User: The target is the gamma-glutamylcyclotransferase AIG2-like domain-containing protein from Nitrospinota.

Target sequence: MANMINFFTYGELMNPKVMEEHGLQYNALFCVSLSAWRLVFNKIPFEENAPPELGLANIVPSQNGLGMMEGVLYEMDERYLPQLDELHRSPKEYQRKTMRFTKHDFTSISGFVYVAREGTTSDNLRPSKAILQKIRSAKKNMQMLYFSRLMNMPTYD

Starting nanobody sequence: EVQLVESGGGLVQPGGSLTLSCAASGSNFIFGVMAWYRQAPGKKRELVAGIIGASYTKYMDSVKGRFTISRDNAKNSVYLQMNSLRAEDTAVYYCTALALDLRLDVDYEYWGQGTLVTVSS

In silico complex, binder last:
């Protein structure tokens, strides 16, 4: 019996080509909103030889409730969950959380998202140009206001 | 616990105006999505207007230019200003919210009891 999962992503995996490069198949994808959370790049990379200024994507609660972010939600077979966990070094580096996301018609859909563990972040990190370039390719799935904000983020390089 | 308290419904003549209000309450919650749905007799429930965060709004086509959704974040309240009302706007209007429980890091969907708007001469 095939069980489906809904995987929300806000980093490089928003690009379907990156999903395909990892051998991750999906039945559908669409852009959804996550309110009361904000995209940051404060996750310390997994490898010790990474540039010291480099931050990986993460999300944090918005303290004022006014923040919103967008990402891609993939409907996919649950058999890919171990591969997703490995890519996120879960549970040691990222942990899975269940959340509700908002589709363009304001209906909700449940899914899971990887959030960095508290001991694995730092405040003075920035994304690379390469990370933002991969996120940029998801442009057609995003609202123009949110996309413009992403492209104005400073990088370390 | 979250409660949604609606007010402002009533009887109004065609061409008139009403303002619906909905206040959300609950400690340890962030109300990031708020919306108004309506259901007329014999019809399915439909989105009227929604707001995400501070300013991202969406309206059903038949109400664009006549209705305005807004929110007051200090009061966790959402408002629907309804102008140029028509008979087809007659419905029970429901306030909805998607609220993040900060203790559990889980979003919950809440609905008000509904308020009746009747547009009739």
């Amino acid at each position: 019996m095939a069980n489906m999962i809904n995987f929300f992503t806000y980093g490089e995996l928003m690009n379907p080509k990156v999903m395909e490069e990892h051998g991750l198949q999906y039945n559908a994808l669409f852009c959804v909103s996550l309110s009361a959370w904000r995209l940051v790049f404060n996750k310390i990379p997994f490898e010790e030889n990474a540039p010291p200024e480099l931050g990986l994507a993460n999300i944090v609660p918005s303290q004022n409730g006014l923040g919103m972010m967008e990402g891609v939600l993939y409907e996919m077979d649950e058999r890919y969950l171990p591969q997703l966990d490995e890519l996120h070094r879960s549970p040691k580096e990222y942990q899975r959380k269940t959340m509700r996301f908002t589709k363009h018609d304001f209906t909700s859909i449940s899914g899971f998202v990887y959030v960095a563990r508290e001991g694995t972040t730092s405040d003075n990190l920035r994304p690379s140009k390469a990370i933002l370039q991969k996120i940029r390719s998801a442009k057609k799935n995003m609202q123009m206001l949110y996309f413009s904000r992403l492209m104005n983020m400073p990088t370390y390089d | 616990e979250v409660q949604l308290v609606e007010s402002g419904g009533g009887l109004v003549q065609p061409g008139g105006s009403l303002t619906l209000s909905c206040a959300a309450s609950g400690s340890n919650f962030i109300f990031g999505v708020m919306a108004w749905y309506r259901q007329a007799p014999g019809k399915k429930r439909e989105l009227v207007a929604g707001i995400i965060g501070a300013s991202y709004t969406k309206y059903m086509d038949s109400v664009k230019g006549r209705f305005t959704i807004s929110r007051d974040n200090a009061k966790n309240s959402v408002y629907l200003q309804m102008n140029s009302l028509r008979a087809e706007d007659t419905a029970v209007y429901y306030c909805t919210a998607l609220a993040l429980d900060l203790r559990l890091d889980v979003d919950y969907e809440y609905w008000g009891q509904g308020t009746l708007v009747t547009v009739s001469s």

All structures and binding outcomes here are computed predictions, not measurements.

The first trial is I51L+L98A, numbering sequentially along each chain. Binder I51 in CDR2 grazes target F106, and L98 in CDR3 rests against target R100. Does this pair reduce the binder's affinity?

Advisor: Yes, it reduces the predicted affinity, so the starting design remains the parent sequence. The variant has no reliable pose from which to read contacts. Alanine may be too short to support target R100, but its effect cannot be separated from that of I51L.

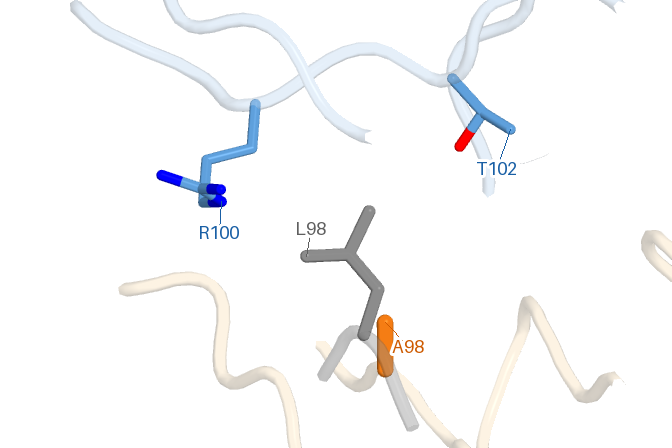
L98A beside target R100 and T102, with the old side chain gray, the new one orange and target residues blue. Here and below, any dashes link polar atoms that lie close in one sampled model; a bond that most other predictions lack is treated as absent in the text.

User: Binder I52 in CDR2 lies against target M68 and F106. Does I52M bind more tightly or more loosely than the parent sequence?

Advisor: Neither; it is predicted to bind about as well, and the parent sequence stays. Methionine keeps both contacts and also reaches target S33 and T102. The cost of ordering a more flexible side chain may offset that extra reach.

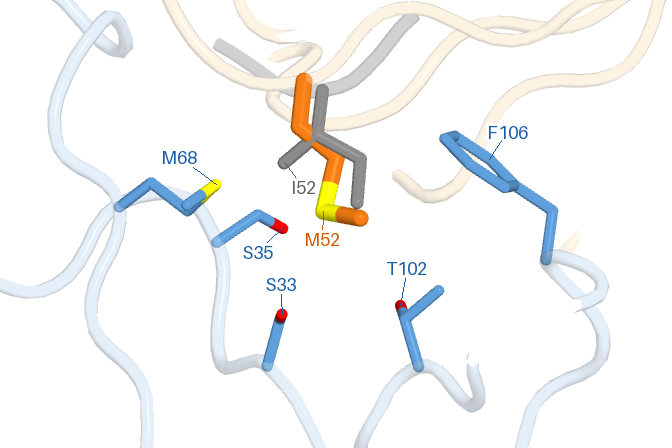
I52M with target S33, S35, M68, T102 and F106.

User: Binder G50 in CDR2 only brushes target F106. Might G50S be expected to bind more poorly?

Advisor: Yes, poorer binding is expected, and the edit is dropped. The variant cannot be placed on the target with confidence. Glycine has no side chain, so even serine may crowd this spot.

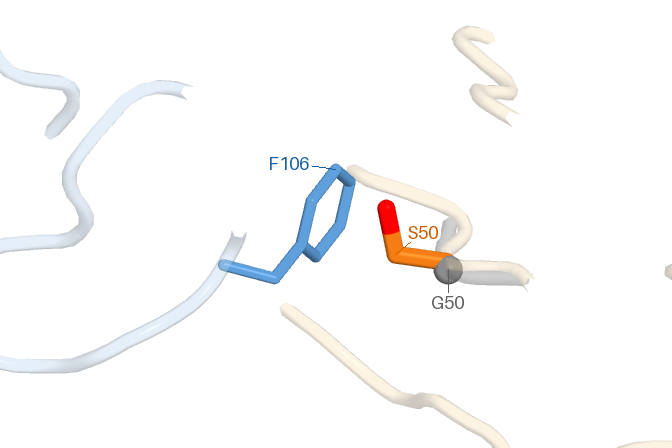
G50S laid onto the parent sequence's pose, near target F106.

User: Say we put G50V at that same glycine beside target F106. Gain, loss, or no real change in binding?

Advisor: A predicted loss, so G50 stays. Again there is no dependable pose. A nonpolar side chain might seem suited to phenylalanine, but losses with both serine and valine suggest that space matters more than polarity.

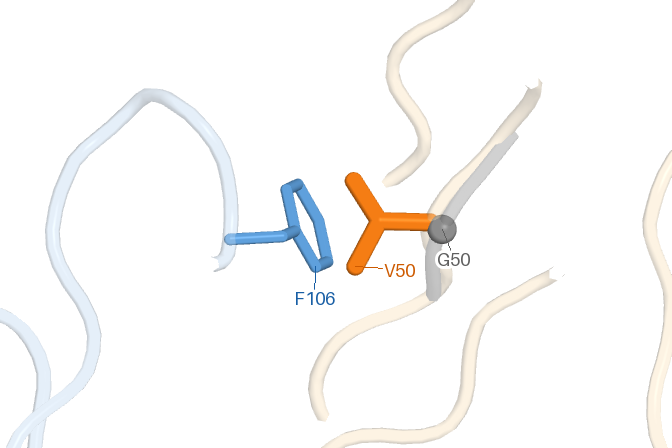
G50V laid onto the parent sequence's pose, near target F106.

User: G50I+V106T changes that glycine along with binder V106 in CDR3, which has no consistent target contact. Is this an improvement?

Advisor: No, it is a predicted regression, and neither edit is kept. The binding geometry is uncertain. Crowding by isoleucine would fit the other G50 results, though V106T may contribute.

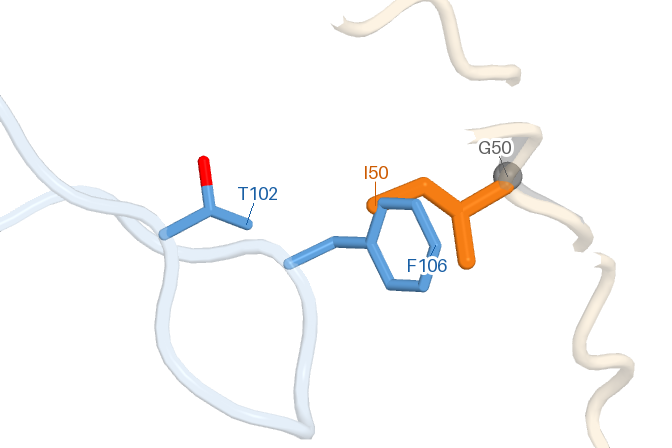
G50I laid onto the parent sequence's pose, near target T102 and F106.

User: Binder D105 in CDR3 forms a salt bridge with target K97. Does D105L bind more tightly than the parent sequence?

Advisor: Yes, more tightly in the prediction, and D105L enters the parent sequence. Leucine gives up the salt bridge and settles against target W37, while binder D107 gains a hydrogen bond to the backbone of target R100. Covering tryptophan's nonpolar ring is probably worth more here than an ion pair that competes with water.

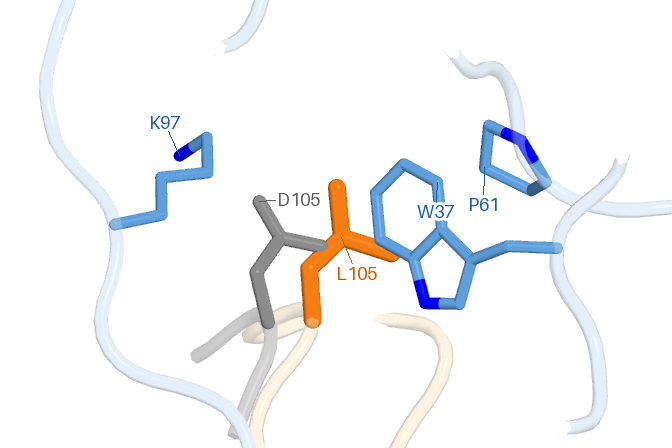
D105L with target W37, P61 and K97.

User: Binder D107 in CDR3 now leans on target R100 and hydrogen-bonds to its backbone. Does D107N reduce affinity?

Advisor: No, it raises the predicted affinity greatly and is carried forward. Asparagine makes the same contacts, so those alone do not explain the gain. A neutral amide may be cheaper to bury than a carboxylate, and it can donate hydrogen bonds as well as accept them.

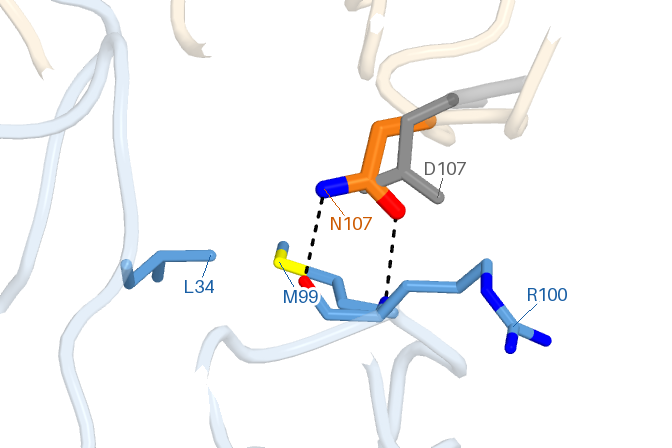
D107N with target L34, M99 and R100.

User: In the binder's CDR2, I51 lightly touches target F106 and G53 grazes target L66. Does I51L+G53K bind more tightly or more loosely than the parent sequence?

Advisor: More loosely, by prediction, so both edits are dropped. The new side chains still make only marginal contact. CDR3 gains backbone hydrogen bonds to target K97 and contact with target M99, but binder V33, I52 and Y56 lose, respectively, packing on target F106, packing on T102 and a hydrogen bond to Q143. The binder may be shifting at the expense of CDR1 and CDR2, and either edit could be responsible.

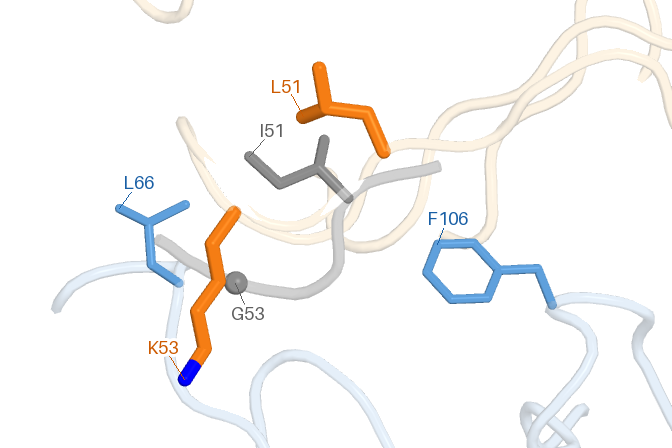
I51L+G53K with target L66 and F106.

User: Binder I52 currently contacts target M68, T102 and F106, and binder L98 sits against target R100. Might I52M+L98I be expected to bind more poorly?

Advisor: No, it is expected to bind better, and both edits join the parent sequence. M52 adds target S33 and S35, while I98 stays against R100. Binder L100 reaches target P61, and the backbones of binder L104 and L105 hydrogen-bond to target K97. Binder N73 leaves target L66, and the side chain of binder N107 leaves target R100.

I52M alone made little difference earlier, so the gain could come from L98I, from the pair, or from methionine suiting the altered CDR3.

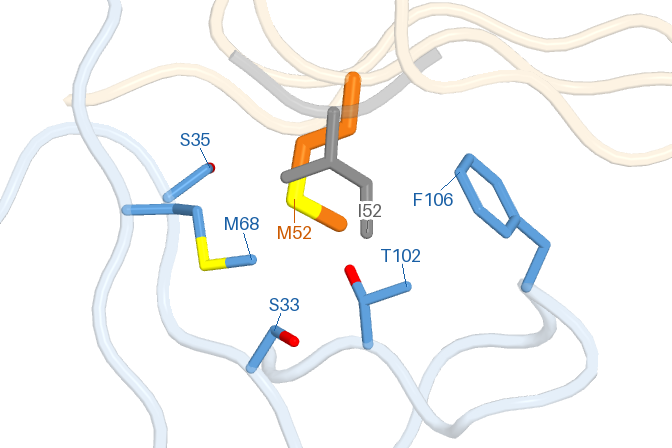
I52M among target S33, S35, M68, T102 and F106.

User: Say we introduce G50T+E109W. Binder G50 skims target F106, while E109 in CDR3 lies against target R100, forms a salt bridge with it and hydrogen-bonds to target S108. Gain, loss, or no real change?

Advisor: A large predicted loss, so the parent sequence stands. T50 presses against target F106, and W109 still touches R100 but makes neither polar interaction. Binder I30, L105 and N107 also lose their links to target G65, K97 and L34, respectively. Removing the charge pair and filling the space at G50 could both be costly.

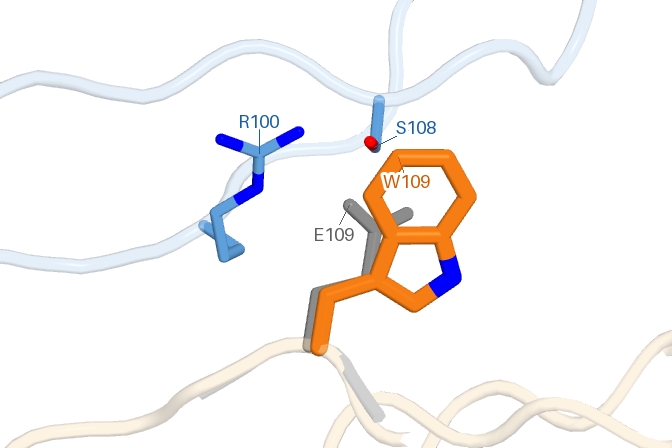
E109W with target R100 and S108.

User: Binder G32 in CDR1 makes only glancing contact with target S35. Does G32H represent an improvement?

Advisor: No, a large regression is predicted, and G32 stays. Histidine contacts target S35, L66, G67 and M68 and hydrogen-bonds to the backbones of G65, L66 and G67. These added contacts do not explain the loss. The ring may fit only with strain, or CDR1 may need glycine's backbone freedom.

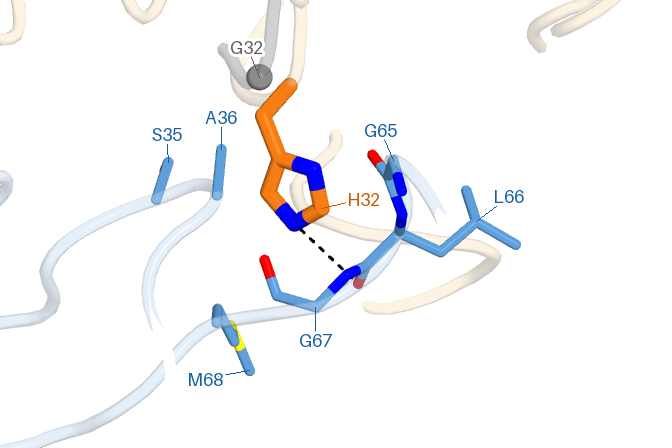
G32H with target S35, A36, G65, L66, G67 and M68.

User: Binder L100 in CDR3 nestles against target A36, W37 and P61. Binder N107 now touches target L34 and M99, hydrogen-bonds to W37 and the S35 backbone, and pairs backbone to backbone with R100. Does L100Y+N107Q bind more tightly than the parent sequence?

Advisor: No, it is predicted to bind far less tightly and is set aside. Y100 loses target P61. Q107 bonds to the backbones of target S35 and R100 but loses L34, M99 and W37. Binder Y37 gains a hydrogen bond to the target F106 backbone, while binder I30, L104 and L105 lose their links to target A36, K97 and W37, respectively. Both replacements are larger, and either may disturb a close fit around target W37.

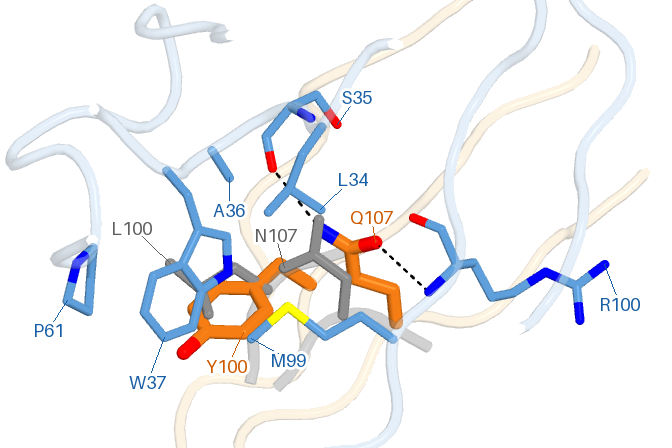
L100Y+N107Q with target L34, S35, A36, W37, P61, M99 and R100.

User: Binder G32 grazes target S35, and binder L105 rests on target W37 with its backbone bonded to target K97. Does G32I+L105Y reduce affinity?

Advisor: Yes, predicted affinity falls sharply, and neither edit is kept. No trustworthy pose emerges. The G32H result suggests that bulk at position 32 could be enough, so this says little about tyrosine at 105 by itself.

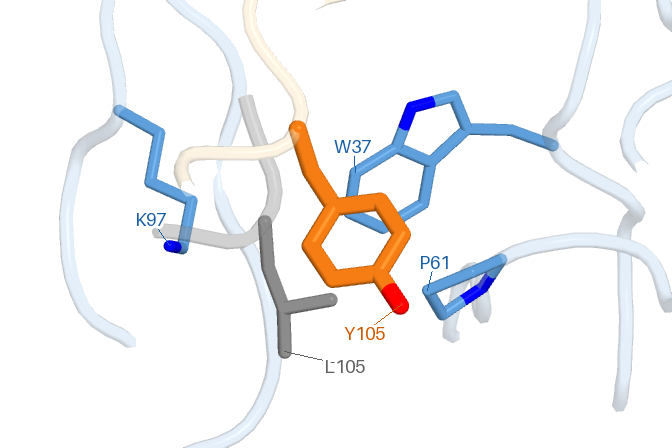
L105Y with target W37, P61 and K97.

User: Binder I30 in CDR1 touches target A36 and G65, and N107 has its contacts with target L34, S35, W37, M99 and R100. Does I30W+N107V bind more tightly or more loosely?

Advisor: Far more loosely in the prediction, so the parent sequence is unchanged. W30 adds target S62 and N64, and binder N73 regains target L66. V107 retains the packing and backbone pairing but cannot hydrogen-bond to target S35 or W37. Losing those bonds is a plausible cause, although the bulky tryptophan may also hurt.

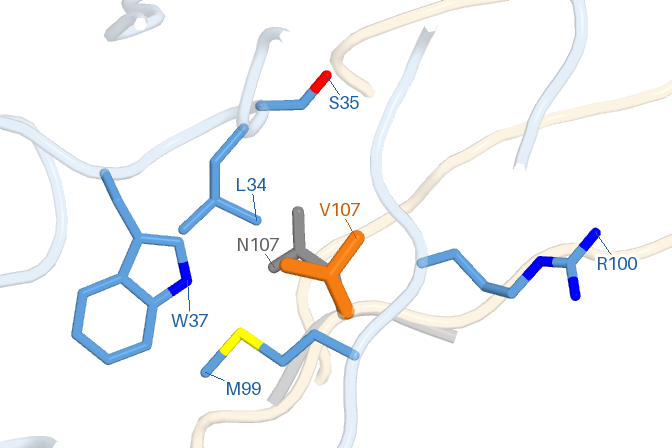
N107V with target L34, S35, W37, M99 and R100.

User: Binder M52 spans target S33, S35, M68, T102 and F106, and binder E109 engages target R100 and S108. Might M52I+E109D be expected to bind more poorly?

Advisor: Yes, poorer binding is expected, and both edits are dropped. I52 loses target S33 and S35. D109 keeps the salt bridge and hydrogen bond but no longer packs against R100. Binder N73 and the N107 side chain return to target L66 and R100, while CDR3 loses contacts with target P61 and K97. Shorter reach at either edited position may be responsible.

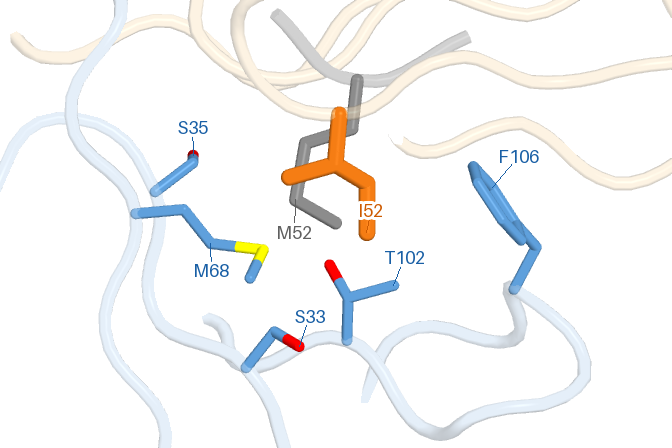
M52I with target S33, S35, M68, T102 and F106.

User: Which design is best overall?

Advisor: The one carrying I52M+L98I+D105L+D107N. It is predicted to bind far better than the start, with a confidently modelled interface.

Final sequence: EVQLVESGGGLVQPGGSLTLSCAASGSNFIFGVMAWYRQAPGKKRELVAGIMGASYTKYMDSVKGRFTISRDNAKNSVYLQMNSLRAEDTAVYYCTAIALDLRLLVNYEYWGQGTLVTVSS

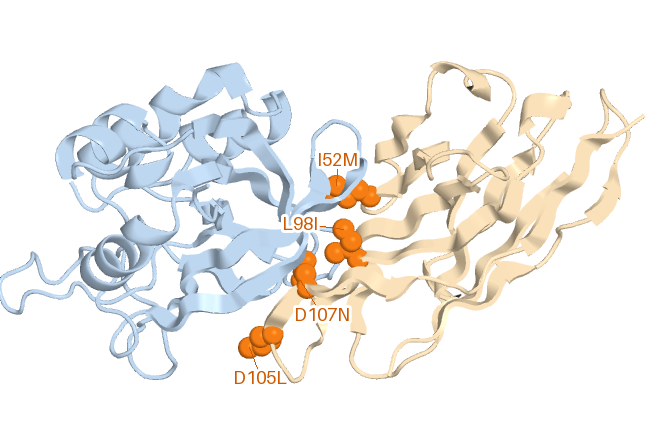
The whole final complex, with the target pale blue, the binder pale orange and side chains that differ from the start as orange spheres.

User: What does this target want from a binder?

Advisor: The predictions favor a CDR3 fitted closely to the target's strands. The clearest evidence, from single edits, is for nonpolar leucine at binder 105, against target W37, and neutral asparagine at 107, which ends up hydrogen-bonded to target S35 and W37.

Paired edits give less direct support for binder L100 against target A36, W37 and P61, an aliphatic I98 against target R100, and a long, acidic E109 reaching target R100 and S108. In the final model, binder L47, M52, Y56 and K58 surround target F106, with the flexible methionine extending to target S33 and S35, while binder I30 covers target A36 and G65.

The predictions also favor keeping glycine at binder 32 and 50 and avoiding aspartate at 105 and 107. Every variant that introduces an aromatic ring fares far worse, though only G32H tests one alone, so extra contact is no reason by itself to add bulk.